Editing a nanobody against 4-carboxymuconolactone decarboxylase

The target is 4-carboxymuconolactone decarboxylase from a Rhodospirillaceae bacterium: MSDDESRKRGEAITTDMWGQTPQGNEVSQEMIDITVEHLFGDIWSRPGLNLRDRSMITVATLVVTSKETQLKVHLKGALANGLSRDEIKEMMIHLAHYGGWPCAMTGLTVAKAVFDEIDGEA

The starting nanobody, numbered sequentially along its chain, is: EVQLQESGGGLVQAGGSLRLSCAASGSLIRHNTVGWYRQAPGKQREVVAVIAIAGGTKYVDSVKGRFTISRDNAKNTVYLQMNSLKPEDTAVYYCNVKGVFEFFKDEWGKGTLVTVSS

Here is the predicted structure of the unmutated complex.
């Protein structure tokens, strides 16, 4: 597929998740381009898993690896892809038993910050 | 690539009312916190009102009780109802979508002029 077609698919997916497509800066722009064109445009677009399930896997990975900046972004995206707040809390409970208690507790802290932002309480 | 478009500005007498609209193509507004800002001639741009995704609102003290921000997510539009207008409300009013951290850019409209005559 051409990079142009991959870019268009990635922009559509990221716009559906966040209302915007991610943008880089002078350091990160090439990586952001790969993220939009390939990660979202070629991988997230594949029919083998739906967007909801992809968000669930992505959030779980970010919790366990303690990537808080990306976790914050992807929790918002996961809500847009159809995960509920209750499902997100249940994920953290589950992940405590497989990925460790501290990362799950941090995941709950980040989730509260996202919920507060959505609610206008931040 | 995505544009915010303000409308509803104009000339109004003190004590009057105006309703500003901010619309975007796509889903930009419904996914994000939206703000109205204003800039009077020779002054810094200041926040006027902010509305969260779920509808919570905050206002600068000088407009509380007179201005109301609202959103219609189905229309991807935010409104600013401005009542009891005063000459000091004269400014260019801008719609803003705050970018989420380092990955998303702030988006601004081109502005709509509100002039309140005494």

Every structure here is computed, and every change in binding reflects a prediction for that variant, with nothing measured.

Does Phe103→Ser, in CDR3, reduce how well the binder holds onto the target? Yes, the predicted hold is reduced. The phenylalanine lies against the target's Ile32, Thr69, Gln70 and Val73. Serine keeps the backbone hydrogen bond to target Gln23 and meets Pro22, but leaves the ring's patch uncovered, which probably explains the loss. Phe103 stays.

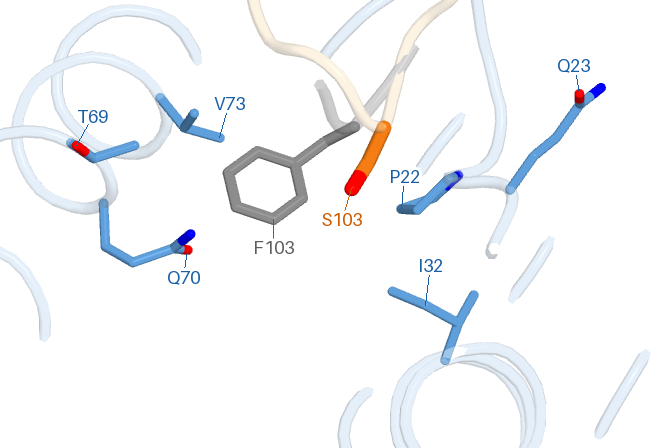
Phe103→Ser, with the old side chain gray, the new one orange, and target residues including Ile32, Gln70 and Val73 blue. Dashes in these pictures mark polar contacts in a single prediction; the text counts only contacts that most of the models share.

Say we put Phe101→Ser into the same loop: gain, loss, or no real change? A predicted gain, and this candidate becomes the best design so far. The ring rested on target Lys72, whereas serine only grazes Val73. The binder's Phe104 trades target Thr21 for Val73, and its Lys105 lets go of target Gln20 and Gln23. Removing the bulky ring may let the loop settle better, though the contacts alone do not establish why.

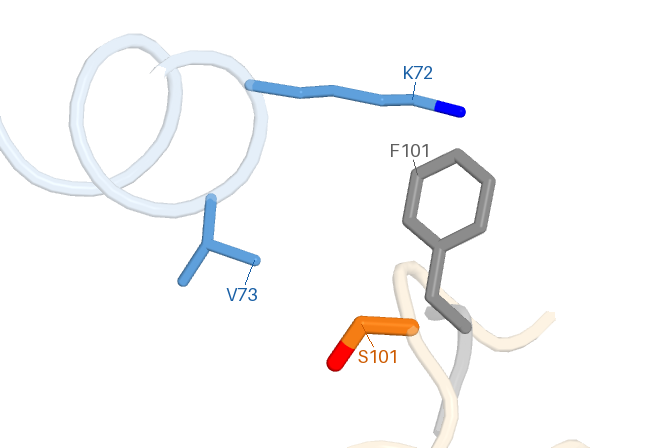
Phe101→Ser beside target Lys72 and Val73.

Does Glu107→Ile, further along CDR3, make this a weaker binder? No, predicted binding is essentially unchanged. Glutamate only brushes target Gln20 and Gln23, and isoleucine only Gln20, so the position seems too peripheral for this change to matter. Glu107 stays.

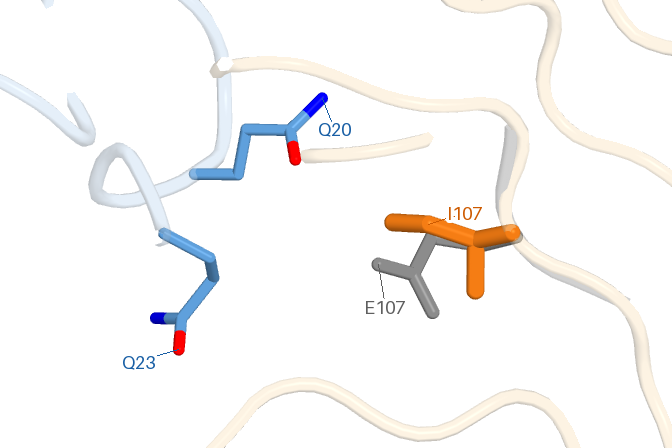
Glu107→Ile near target Gln20 and Gln23.

Will Leu28→Tyr, in CDR1, let the binder engage the target more strongly? No, it is expected to engage about as strongly. Leucine sits against target Gly19 and Gln20, while tyrosine leans on Thr15 and forms a backbone hydrogen bond with Gly19. The binder's Val2 and His31 gain contacts, but its Ser27 and Asn32 lose their hydrogen bonds to target Thr15 and Trp18, respectively. The exchanges appear to cancel, and Leu28 stays.

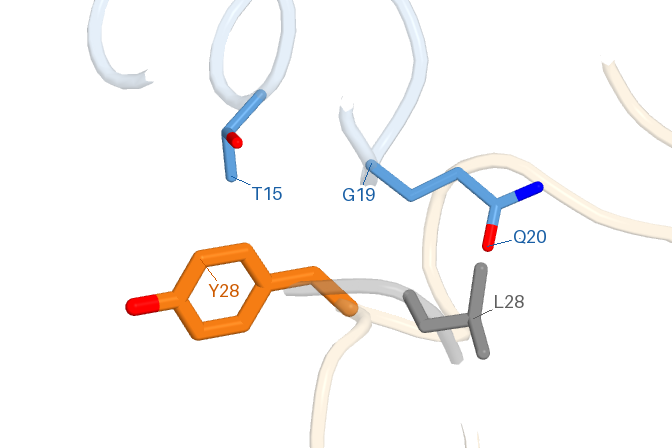
Leu28→Tyr with target Thr15, Gly19 and Gln20.

Relative to the best design so far, is the Glu102→Leu candidate a tighter or a looser binder? Looser, by prediction, so it is set aside. Either residue at this CDR3 position hardly reaches target Gln23. Elsewhere, binder Phe104 regains target Thr21 and binder His31 stops resting on target Asp16, but these small shifts do not clearly explain the result.

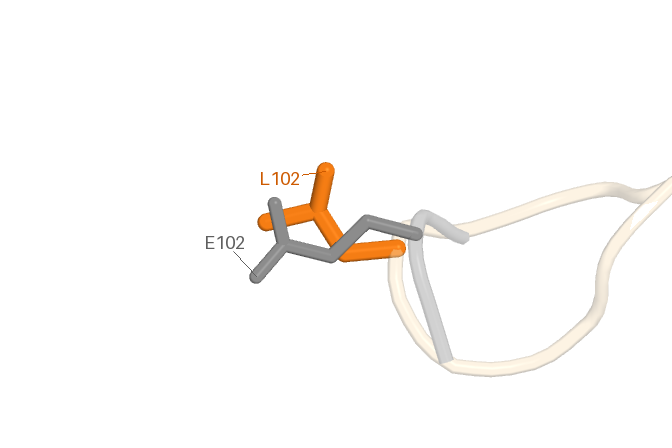
Glu102→Leu, with no target residue close enough to be drawn.

Might Phe104→Leu, in CDR3, loosen the binder's hold? No, the modelled hold is about the same. Leucine still covers target Trp18, Gln20 and Pro22, though it misses Val73, and the backbone of binder Lys105 recovers its hydrogen bond to target Gln20. A smaller hydrophobic side chain apparently serves here, but with no gain, Phe104 stays.

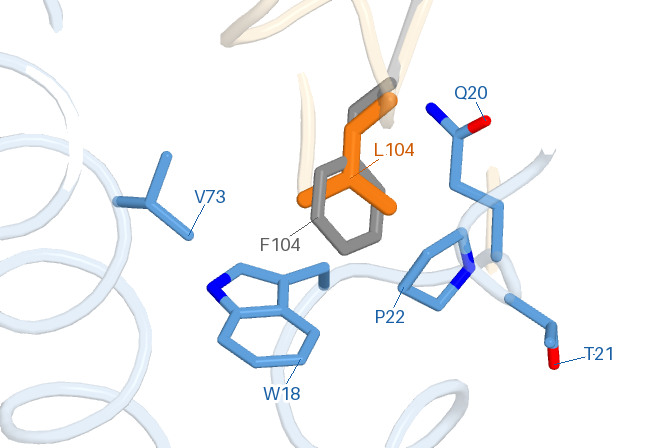
Phe104→Leu among target Trp18, Gln20, Pro22 and Val73.

Suppose the edit is Phe104→Arg: does binding gain, lose, or stay put? It suffers a large predicted loss, and the edit is dropped. The binder can no longer be placed on the target with confidence, so there are no new contacts to read. Plausibly, a charged group is poorly tolerated where the ring lay against target Trp18, Pro22 and Val73.

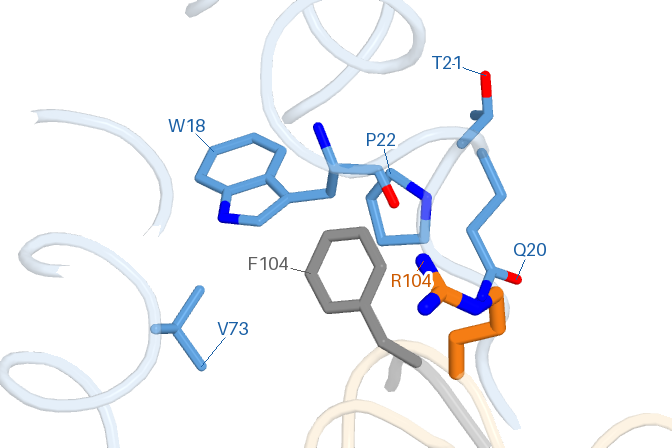
Phe104→Arg, laid onto the earlier design's pose, with target Trp18, Gln20, Pro22 and Val73.

Does Lys58→Trp, in CDR2, make the binder weaker? Yes, it is computed to be weaker. Lysine donates a hydrogen bond to the backbone of target Gly120, while tryptophan finds no lasting contact. A flexible chain tipped with an amine probably reaches that backbone as a rigid ring cannot. Lys58 stays.

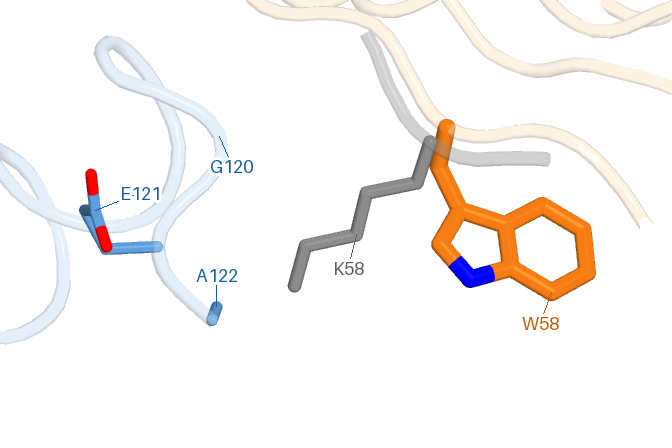
Lys58→Trp near target Gly120, Glu121 and Ala122.

Will Asn32→Pro, in CDR1, make the binder engage more strongly? No, far less strongly in the prediction, and Asn32 stays. Asparagine hydrogen bonds to target Lys76 and the backbone of Trp18, whereas the proline candidate has no reliable bound arrangement. Proline lacks the amide that makes those bonds, and its ring may also distort the loop.

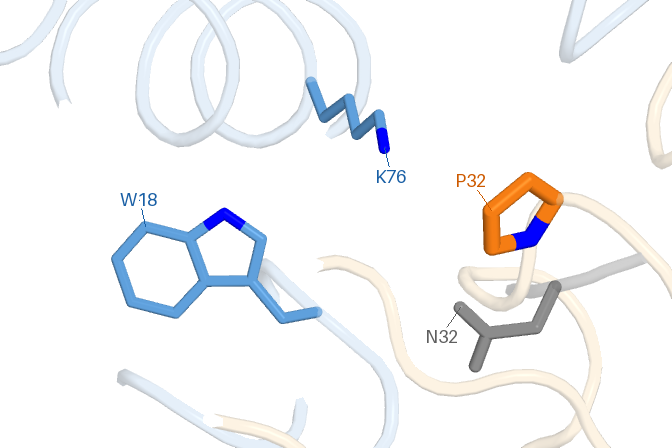
Asn32→Pro with target Trp18 and Lys76.

Is the Phe103→Arg candidate tighter or looser than the best design so far? It is predicted to be much looser, and is discarded. Like phenylalanine in this design, arginine touches target Ile32 and keeps the backbone bond with Gln23, so the contacts do not explain the drop. One possibility is the cost of holding a charge against a nonpolar side chain.

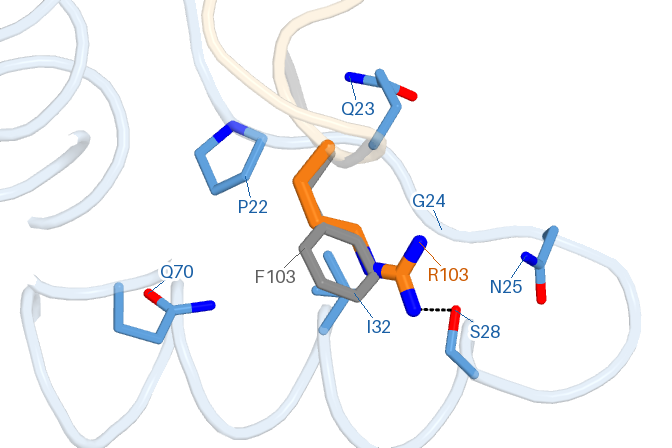
Phe103→Arg among target Gln23, Ser28, Ile32 and Gln70.

Does Glu102→Pro reduce the binder's grip on the target? No, the predicted grip is about the same. Where glutamate skimmed target Gln23, proline rests on Thr69. Binder Phe103 regains target Thr69, Gln70 and Val73, while binder Phe104 loses that valine. Added contact need not mean a better design, and Glu102 stays.

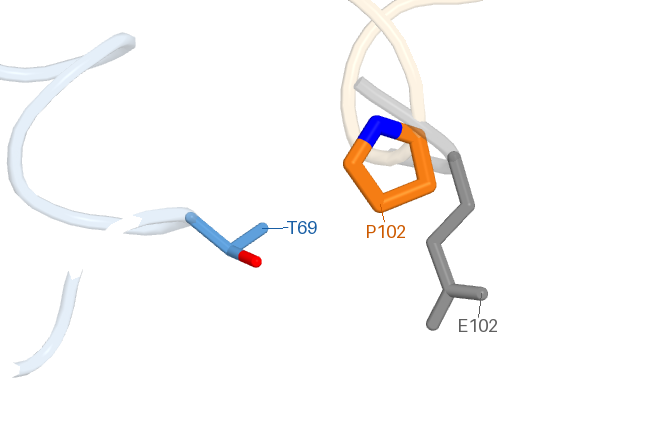
Glu102→Pro beside target Thr69.

Say we introduce His31→Arg in CDR1: gain, loss, or no real change? A computed gain, and this candidate, which also carries Ser101, becomes the best design so far. Arginine preserves histidine's hydrogen bonds to target Asp16 and Lys76 and its contact with Trp18 and Gly19. It no longer leans on Asp16 and now reaches Ala80. The benefit may come from longer reach or from positive charge near the backbone of Asp16.

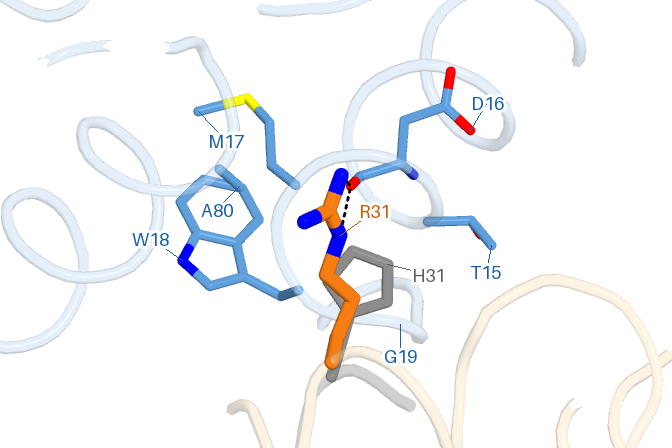
His31→Arg with target Asp16, Trp18, Gly19 and Ala80.

Does Ala52→Tyr, in CDR2, weaken this binder? No, modelled binding hardly moves. Alanine sits at the fringe of target residues Glu117 to Gly120. Tyrosine lies against Asp119 and Gly120, and binder Thr33 gains a hydrogen bond to target Glu117. Covering this acidic stretch may cost as much in lost hydration as it returns. Ala52 stays.

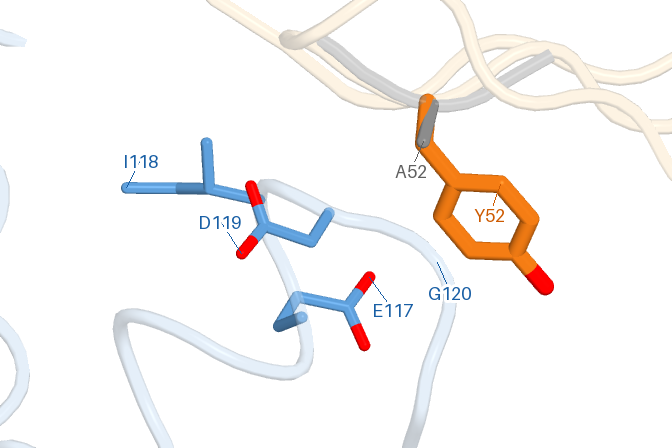
Ala52→Tyr alongside target Glu117, Ile118, Asp119 and Gly120.

Will Phe104→Asn let the binder engage more strongly? No, it is expected to engage less strongly, so Phe104 stays. Asparagine hydrogen bonds to the backbone of target Thr21 but gives up the ring's contact with Trp18, Gln20, Pro22 and Val73, while binder Val100 exchanges target Lys72 for Trp18. Together with leucine and arginine, this suggests that the position needs hydrophobic bulk.

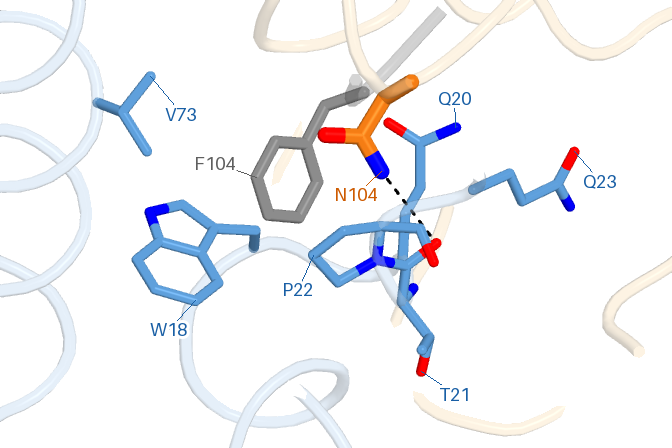
Phe104→Asn among target Trp18, Thr21, Pro22 and Val73.

Compared with the best design so far, does Phe103→Asp give a tighter or a looser binder? Looser, as modelled, and the edit is not kept. The backbone bond with target Gln23 and the contact with Ile32 persist, so again the contacts offer no explanation. Since serine, arginine and aspartate all lose, the likely requirement is a large nonpolar side chain.

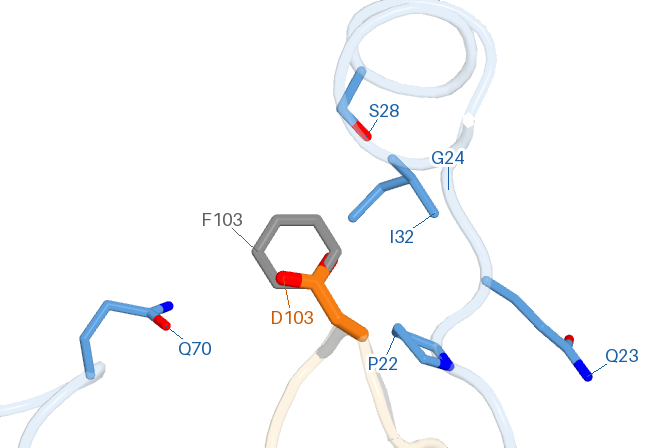
Phe103→Asp with target Gln23, Ser28, Ile32 and Gln70.

Does Asn32→Ser lessen the binder's hold? Yes, the predicted hold is reduced, and Asn32 stays. Serine is polar but seems too short to reach asparagine's partners, target Trp18 and Lys76, and it makes no stable contact. Binder Arg31 also loses its backbone bond to target Lys76, and binder Val100 comes away from target Lys72.

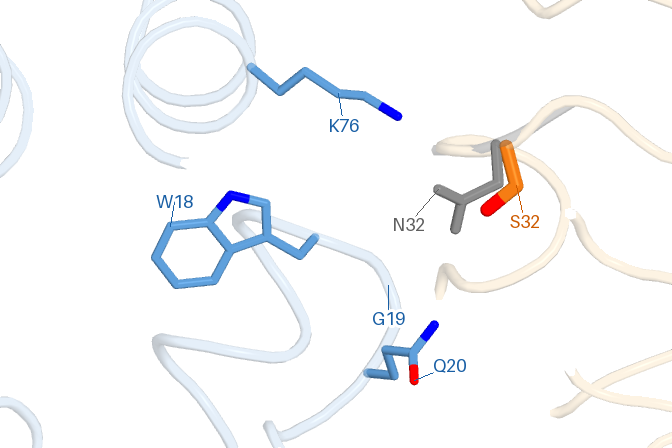
Asn32→Ser near target Trp18, Gly19, Gln20 and Lys76.

The best design overall carries Phe101→Ser/His31→Arg. It is predicted to bind far better than the starting nanobody, with moderate confidence in the modelled interface. Its sequence is: EVQLQESGGGLVQAGGSLRLSCAASGSLIRRNTVGWYRQAPGKQREVVAVIAIAGGTKYVDSVKGRFTISRDNAKNTVYLQMNSLKPEDTAVYYCNVKGVSEFFKDEWGKGTLVTVSS

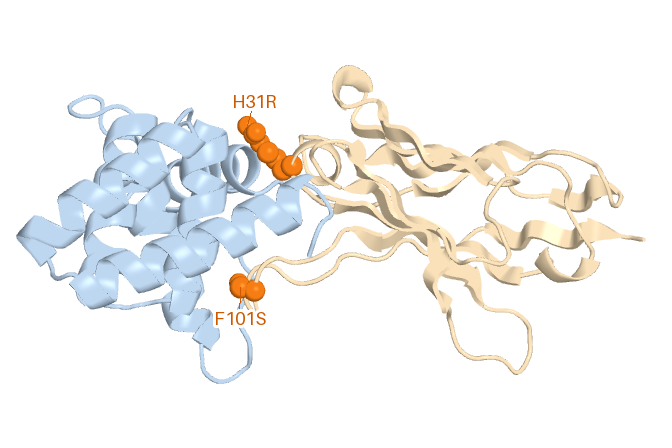
The final complex, with the target pale blue, the binder pale orange, and the side chains from Phe101→Ser/His31→Arg as orange spheres.

What, then, does this target want from a binder? In CDR3, the predictions favor hydrophobic side chains at two positions: Phe103 against target Ile32, with its backbone bonded to Gln23, and phenylalanine or leucine at 104 against target Trp18, Gln20 and Pro22. Nearby, binder Val100 rests on target Lys72 and Val73, and binder position 101 does better with a small serine than with phenylalanine.

In CDR1, they favor a long arginine at 31, reaching target Asp16 and Ala80, and the amide of Asn32, bonded to target Trp18 and Lys76. In CDR2, they favor Lys58 as a hydrogen bond donor to the backbone of target Gly120. The binder's Ile53 and Ala54 hold target Ile118, though no edit tests them.

The predictions argue against polar or charged residues at binder positions 103 and 104, arginine above all, and against proline or serine at 32, tryptophan at 58 and leucine at 102. Tyrosine at 28 or 52, proline at 102 and isoleucine at 107 are tolerated but bring no predicted benefit.